Binding a helical surface of a phasin domain protein

The site on this phasin domain-containing protein from Alcaligenaceae posed a problem of mixed chemistry. Its helices displayed a long strip of leucine, isoleucine and alanine, interrupted by glutamines and acidic side chains. A binder had to cover the oily surface while leaving the polar groups either water or a new partner. All structures and outcomes here were computed predictions, and none was tested at the bench.

Target sequence: MQPDYEPYLALYKYGLNTALAMAENYFDSARQLRALQLKTDKDMLAFAQQAHAEMESMSTVAAICSYQQKLAADLLGRELDYLREIEKIARAASASASATLRDSKNPWQERVSEVAFDVGQFLANGNATSSAGGKNA

Starting binder sequence: MTKEQREELASLLYRGFKVIVALLKIHDKRQTRGFGVNFKEVRRQLEELGEEIAYIDRRIKKIFEES

In silico complex, binder last:
């Protein structure tokens, strides 16, 4: 009876370590996202400053029209690049989360991993999904 | 340039300005949502704006070729 608490302590420690590993993945991904956002804001500021200076030197309707179209195309390209970079970070974070859960396989871990995954999803998504509708049967 | 061409050009400039504003709004909204970004919807919005840019460009070029 005295040693019987050892399996329960091991299970608790495993559950806590799994939750901490998921939190680590979340904050590393958030760090990467914020670094990308800062870089993008710096790039956009420089872009706006250059565009402002170039517009001041334009005096014809044709030049202004042409430059407006260049600005729009350049902005579109930058937004597509930004979307691609965020998508890369999101995919890497999802892959890391899945790998963390796979490395923890045993019968006790299925229940704990379900809770840890739900917490990780909640933190990543900001409670976007309601848990409406249980299944019958 | 005819009166009709000047009126169309003014309209095209306004639509181009709206495209630029829309791109900046998409940027700001996506910065605040982070990982909550709907990639498929944002890509669709960017594709629509790209089509508008191309249309405006064709119309502007035609006006200046004709004048």
């Amino acid at each position: 009876m005295q040693p019987d608490y050892e399996p329960y302590l091991a299970l608790y420690k495993y559950g806590l370590n799994t939750a901490l590993a998921m939190a680590e993945n979340y904050f590393d991904s958030a760090r990467q996202l914020r670094a990308l956002q800062l870089k993008t804001d710096k790039d956009m500021l420089a872009f706006a400053q250059q565009a402002h200076a170039e517009m001041e030197s334009m005096s014809t309707v044709a030049a202004i029209c042409s430059y407006q179209q260049k600005l729009a195309a350049d902005l579109l390209g930058r937004e597509l690049d930004y979307l691609r970079e965020i998508e890369k970070i999101a995919r890497a974070a999802s892959a890391s989360a899945s790998a963390t859960l796979r490395d923890s396989k045993n019968p006790w871990q299925e229940r704990v991993s379900e809770v840890a995954f739900d917490v990780g999803q909640f933190l990543a998504n900001g409670n976007a999904t309601s848990s409406a509708g249980g299944k019958n049967a | 340039m005819t009166k009709e061409q000047r009126e169309e050009l003014a309209s095209l400039l306004y639509r181009g300005f709206k495209v630029i504003v829309a791109l900046l709004k998409i940027h700001d909204k996506r910065q605040t949502r982070g990982f909550g970004v709907n990639f498929k919807e944002v890509r669709r919005q960017l594709e629509e704006l790209g089509e508008e840019i191309a249309y405006i460009d064709r119309r502007i070029k035609k006006i200046f070729e004709e004048s």

The 67-residue binder laid two helices along the strip. At one end, its Leu9, Leu13, Ile60 and Phe64 gathered around target Cys65. In the middle, its Leu23, Leu46 and Ile53 met target Leu76. Farther along, its His27 and Gln31 made hydrogen bonds, and its Phe35 and Phe39 reached target Ala90. Each mutant was made from the running best, initially this design, and compared with it.

The first mutant changed Leu13 to Gln, Ile20 to Phe and Asp57 to His, and predicted affinity was lower. In the first helix, Ile20 had rested against target Ala72 and Leu75, whereas phenylalanine kept only Leu75. Gln13 still met target Cys65, and His57, like the aspartate, only grazed target Gln69. Poorer nonpolar packing may have been responsible, although no single edit could be blamed.

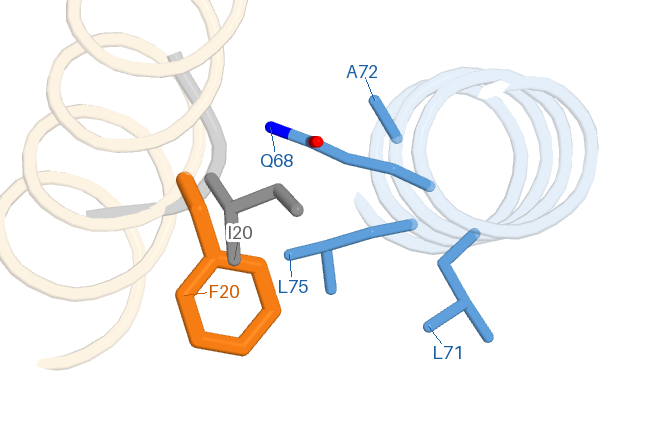
Ile20 to Phe, with the old side chain gray, the new one orange, and target Gln68, Leu71, Ala72 and Leu75 blue. Only one of the repeated predictions is pictured each time, with dashes for its possible hydrogen bonds; only those that persist from model to model count as bonds in the text.

Ile20 to Val, Leu23 to His and His27 to Asn made the design far less likely to bind, by the model. The original residues had covered target Ala72, Leu75 and Leu76 and hydrogen bonded to target Glu79. The mutant could not be placed reliably, so its contacts were unknown, but a polar histidine plausibly suited the target's leucines poorly.

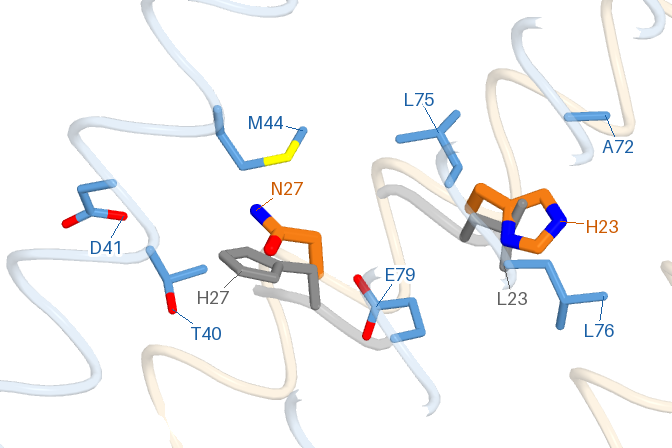
Leu23 to His and His27 to Asn, near target Met44, Leu75, Leu76 and Glu79.

With Val37 to Ile, Lys40 to Glu and Phe64 to Leu, predicted affinity was about the same, and the edits were not kept. In the binder's loop, the longer Ile37 reached target Ile86, while Leu64 retained target Ala62 but lost Val61 and Cys65. Position 40 made no lasting contact either way. The gain and loss may have cancelled.

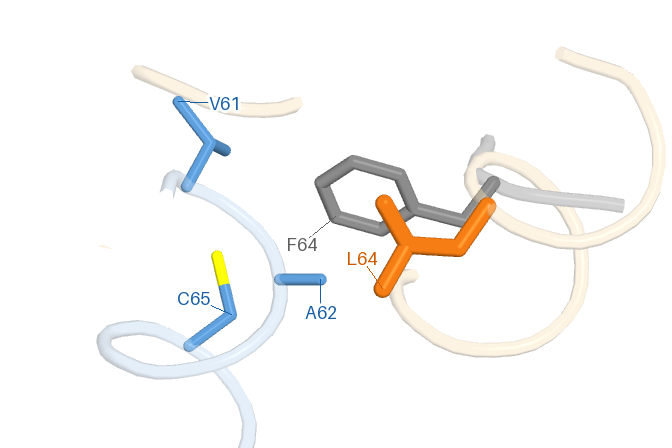
Phe64 to Leu, beside target Val61, Ala62 and Cys65.

Leu9 to Phe, Gln31 to Ile and Ile56 to Glu were expected to reduce affinity greatly. The binder's Gln31 had hydrogen bonded to target Gln37, Asp41 and Tyr82, and an isoleucine side chain cannot form such bonds. The other edits altered residues lying against target Cys65 and Gln69. No dependable complex emerged to show which change mattered.

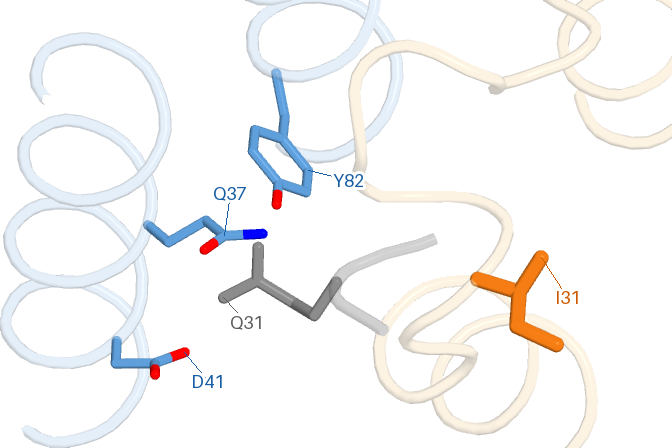
Gln31 to Ile, overlaid on the earlier design's pose, with target Gln37, Asp41 and Tyr82.

A mutant carrying Phe17 to Tyr and Asp57 to Ser was predicted to bind more tightly. On the second helix, Asp57 had only brushed target Gln69, whereas serine formed a hydrogen bond to it. Either ring at position 17 merely skimmed target Gln68. The contacts suggested that a small neutral hydroxyl suited the glutamine, though the edits were not separated. Both entered the running best.

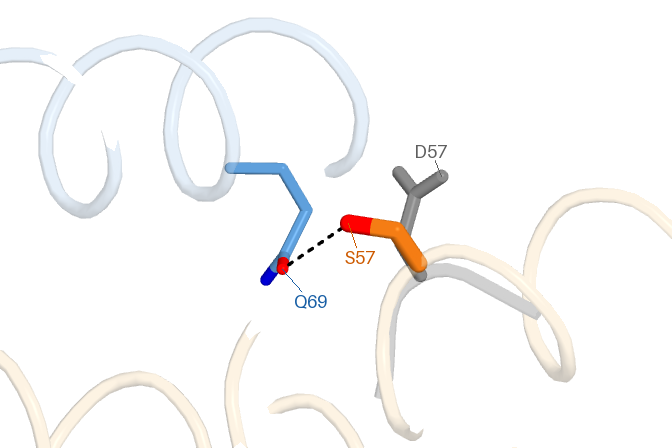
Asp57 to Ser, next to target Gln69.

The modelled interface deteriorated when Ile26 to Asn... 

Ile26 to Asn, His27 to Gly and Leu46 to Tyr lowered predicted affinity. Glycine gave up the histidine's hydrogen bond to target Glu79 and its packing against target Tyr82. Tyr46 kept the leucine's neighbours and bonded to Glu79 itself, while Asn26 scarcely reached that acid. A replacement hydrogen bond was apparently not enough to compensate.

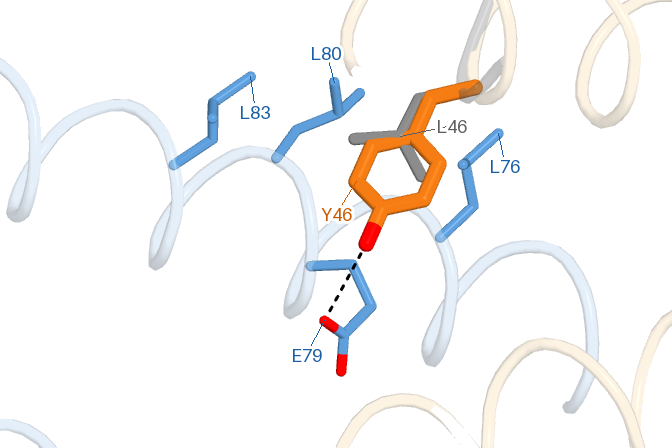
Leu46 to Tyr, among target Leu76, Glu79, Leu80 and Leu83.

After Tyr17 to Thr and Gln31 to Phe, the modelled interface deteriorated sharply. Thr17 gained a hydrogen bond to target Gln68, but Phe31 simply lay against target Gln37 and Asp41, with the glutamine's bonds gone. Covering polar groups with a ring that cannot satisfy them was a likely cost.

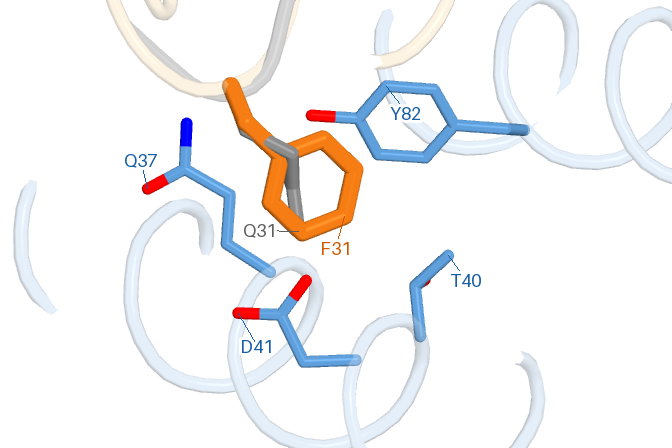
Gln31 to Phe, with the old binder overlaid on the new pose, near target Gln37, Asp41 and Tyr82.

Phe35 to Thr and Phe64 to Tyr left predicted affinity essentially unchanged, and the running best stood. In the loop, Thr35 kept target Leu33 and Ala90 and exchanged Ser29 and Ile89 for Ile86. Tyr64 touched only target Ala62. Neither phenylalanine therefore seemed essential.

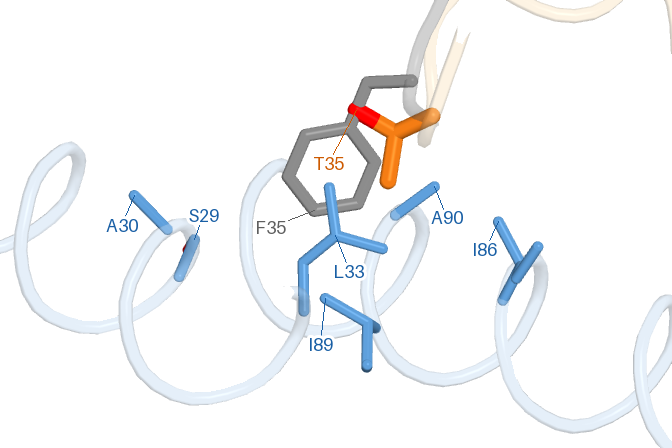
Phe35 to Thr, near target Leu33, Ile86, Ile89 and Ala90.

With His27 to Leu, Leu46 to Ile and Ile56 to Leu, binding became far less likely, by the model. No trustworthy arrangement of the chains was found. Leucine could not reproduce the histidine's bond to target Glu79, and the other swaps shifted side-chain branching at positions that had faced target Leu76, Leu80 and Gln69. Either polarity or shape could have mattered.

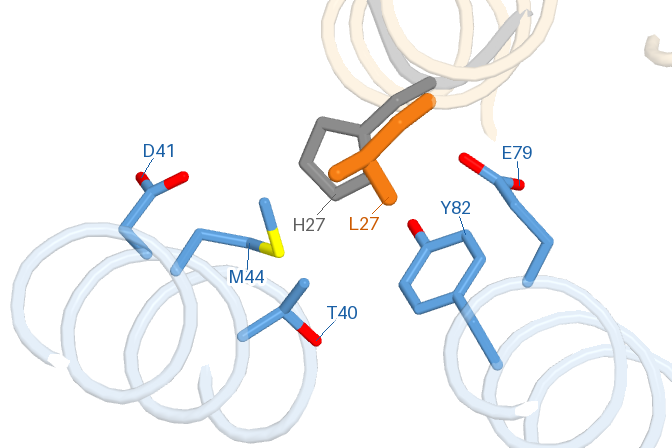
His27 to Leu, with target Asp41, Met44, Glu79 and Tyr82.

Leu23 to Tyr and Phe64 to Tyr gave a mutant predicted to bind much more weakly. Tyr23 added target Ala72 to the leucine's contacts, but binder Leu46 and Ile53 lost target Leu76, and binder Ile56 lost target Gln69. Since Tyr64 had been tolerated earlier, the bulky ring at position 23 was the likelier cause, perhaps by wedging the second helix away.

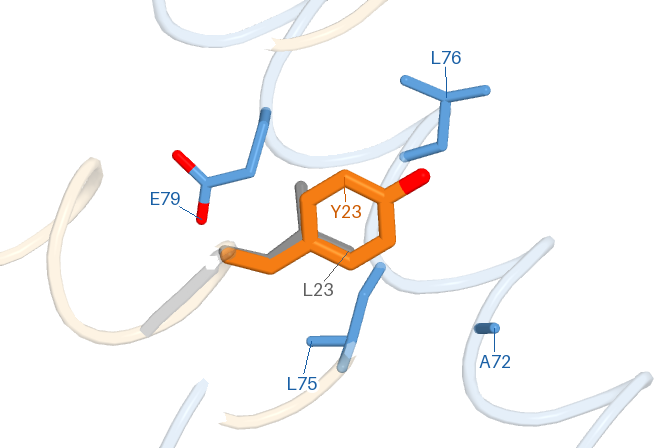
Leu23 to Tyr, facing target Ala72, Leu75, Leu76 and Glu79.

Phe39 to Met, Ile53 to Ala and Phe64 to Trp were expected to reduce affinity. Met39 lost target Glu87 and Ala90, the short Ala53 no longer reached target Leu76, and Trp64 lost target Cys65. Binder His27 also switched its hydrogen bond from target Glu79 to Asp41. Thinner packing along the second helix offered a reasonable explanation.

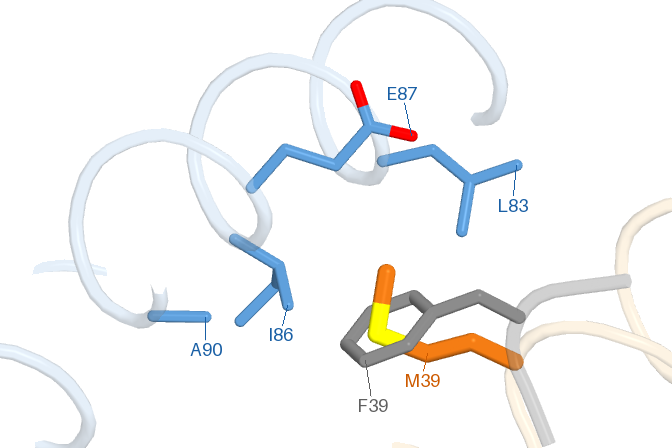
Phe39 to Met, beside target Leu83, Ile86, Glu87 and Ala90.

Phe35 to Thr alone made little difference to predicted affinity and was not retained. Threonine kept target Leu33, Ile89 and Ala90 and traded Ser29 for Ile86. A small branched side chain apparently served this patch as well as a ring.

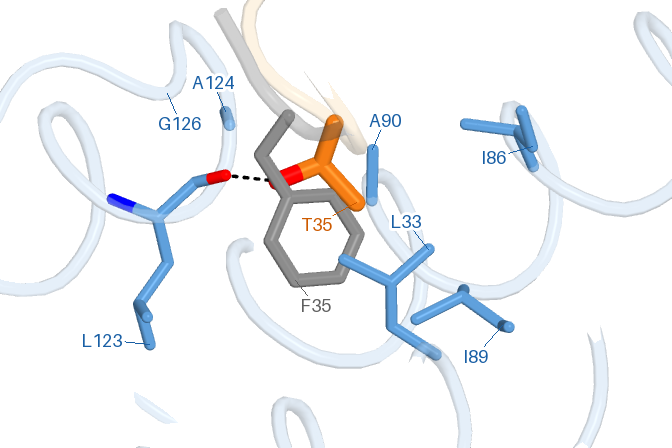
Phe35 to Thr, with target Leu33, Ile86, Ile89 and Ala90.

When Phe35 to Thr, Val42 to Thr and Phe64 to Tyr came together, the modelled interface improved, and all three were carried forward. Tyr64 hydrogen bonded to the backbone of target Ala62, and binder Arg30 gained packing against target Ile86. The edits at 35 and 64 had been neutral as a pair, so Thr42 made the difference in this setting. It touched target Leu83 just as valine had, and its own contacts did not explain the gain.

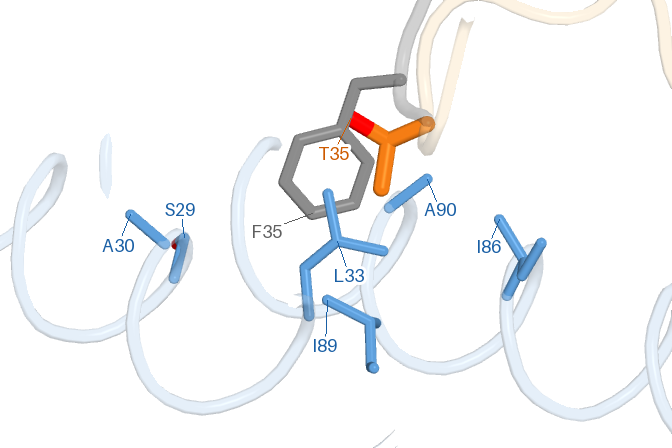
Phe35 to Thr, among target Ser29, Leu33, Ile86, Ile89 and Ala90.

Arg30 to Met was expected to enhance affinity, and it joined the running best. On the first helix, arginine had formed a salt bridge and a hydrogen bond with target Glu79. Methionine gave these up but still lay against target Glu79, Tyr82, Leu83 and Ile86. This largely nonpolar patch probably suited a flexible, uncharged chain, since partly burying a charge can cost more than a salt bridge returns.

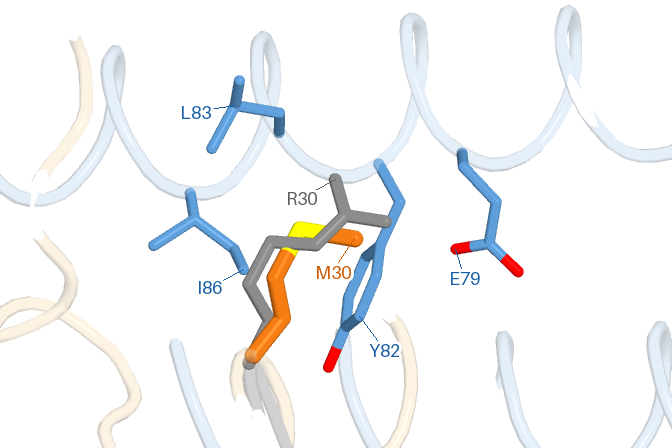
Arg30 to Met, against target Glu79, Tyr82, Leu83 and Ile86.

With Arg43 to Val, predicted affinity held steady, and arginine stayed. It had leaned on target Leu83, which valine hardly reached. That contact seemed dispensable, perhaps because binder Met30, Phe39 and Thr42 also covered the leucine.

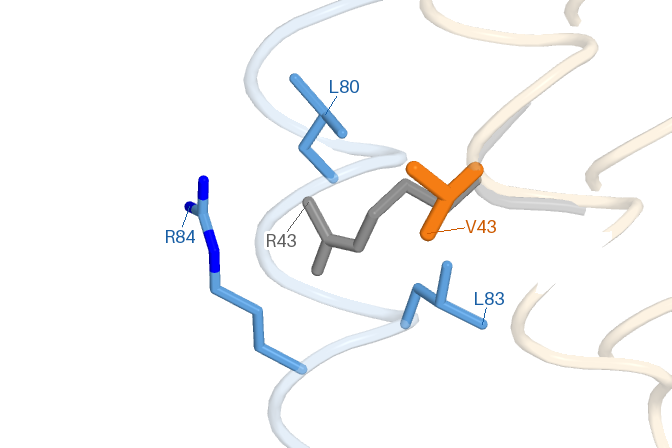
Arg43 to Val, near target Leu80, Leu83 and Arg84.

Leu9 to Arg and Ile20 to Ser left the design about as likely to bind, by the model, and were not adopted. Arg9 preserved contact with target Val61 and Cys65, presumably through its hydrocarbon stem. Ser20 let go of target Ala72, suggesting that this contact contributed little here.

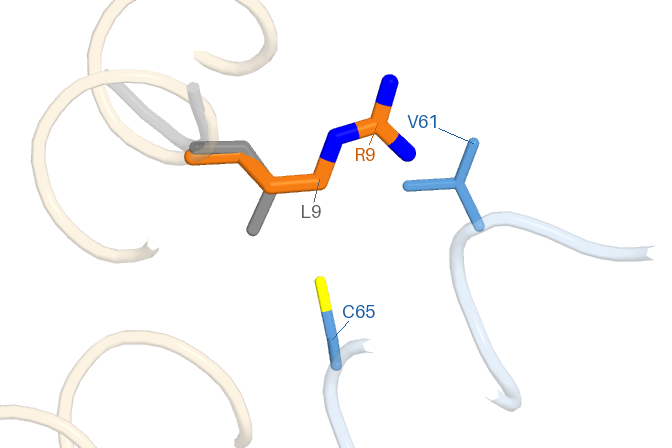
Leu9 to Arg, beside target Val61 and Cys65.

For Gly34 to Leu with Leu46 to Trp, predicted affinity was far lower. Leu46 had fitted against target Leu76, Glu79 and Leu80, while the loop's Gly34 had lightly touched target Leu33, Gln37 and Ile86. The mutant's placement was too uncertain to interpret. Tryptophan may have been too large, or the loop may have needed glycine's flexibility.

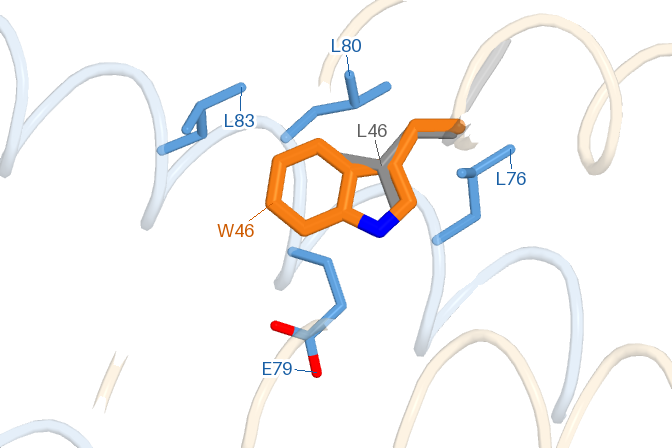
Leu46 to Trp, overlaid on the earlier design's pose, with target Leu76, Glu79, Leu80 and Leu83.

Phe39 to Lys and Ile56 to Gln produced no clear change in predicted affinity, so neither was kept. Lys39 held target Leu83 and Glu87 but lost Ile86 and Ala90. Gln56 replaced packing against target Gln69 with a hydrogen bond. Long polar side chains appeared acceptable beside these polar neighbours.

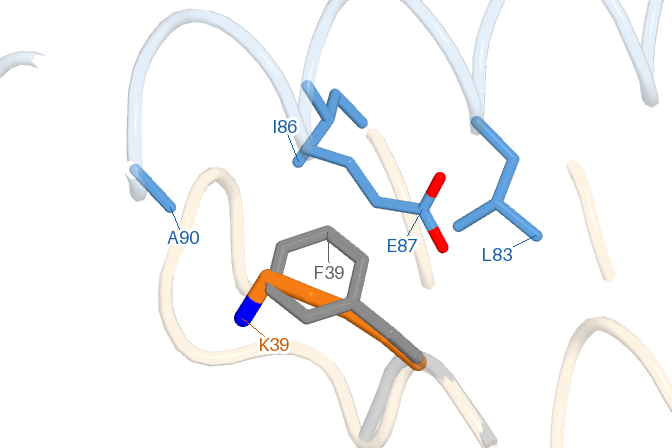
Phe39 to Lys, near target Leu83, Ile86, Glu87 and Ala90.

The mutant combining His27 to Ile and Met30 to Ser was predicted to bind more weakly. Ser30 took over hydrogen bonding to target Glu79 but lost the methionine's reach to Leu83 and Ile86. Ile27 met target Leu75 and Glu79 but no longer Met44 or Tyr82, and binder Gln31 also lost that tyrosine. The new polar contacts apparently did not repay these losses.

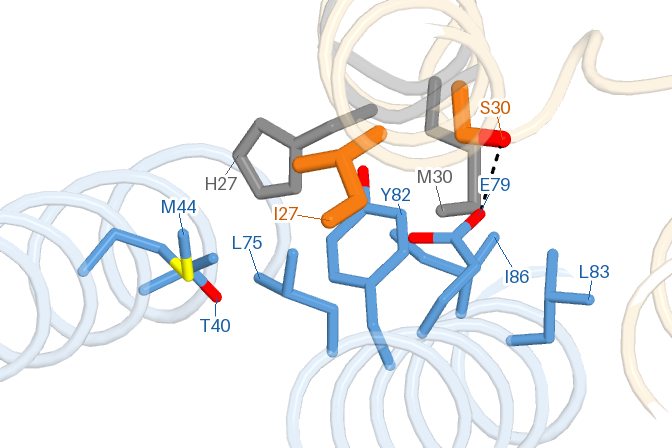
Met30 to Ser and His27 to Ile, with target Met44, Glu79, Tyr82, Leu83 and Ile86.

The best design overall carried Phe17 to Tyr, Arg30 to Met, Phe35 to Thr, Val42 to Thr, Asp57 to Ser and Phe64 to Tyr. Its interface was modelled with confidence, and its predicted affinity was far higher than at the start.

Final binder sequence: MTKEQREELASLLYRGYKVIVALLKIHDKMQTRGTGVNFKETRRQLEELGEEIAYISRRIKKIYEES

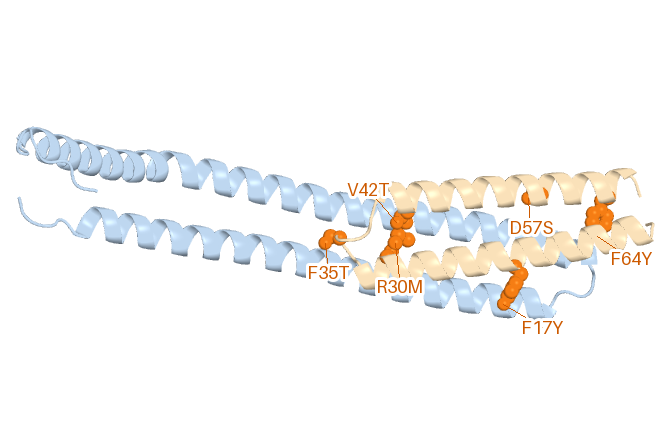
The whole final complex, with the target pale blue, the binder pale orange and the side chains that differ from the start as orange spheres.

The predictions favored a binder with medium-sized aliphatic residues, Leu23, Leu46 and Ile53, around target Leu76, and an uncharged Met30 over target Tyr82, Leu83 and Ile86. They favored polar partners for the polar groups: binder His27 for target Glu79, binder Gln31 for target Gln37, Asp41 and Tyr82, and probably binder Ser57 for target Gln69. On the binder, Thr42 helped alongside Thr35 and Tyr64, while positions 9, 35, 43 and 64 accepted quite different side chains. The changes to avoid were rings at 23 or 46 and replacement of His27 or Gln31. Every such mutant had lower predicted affinity, although each also carried other edits.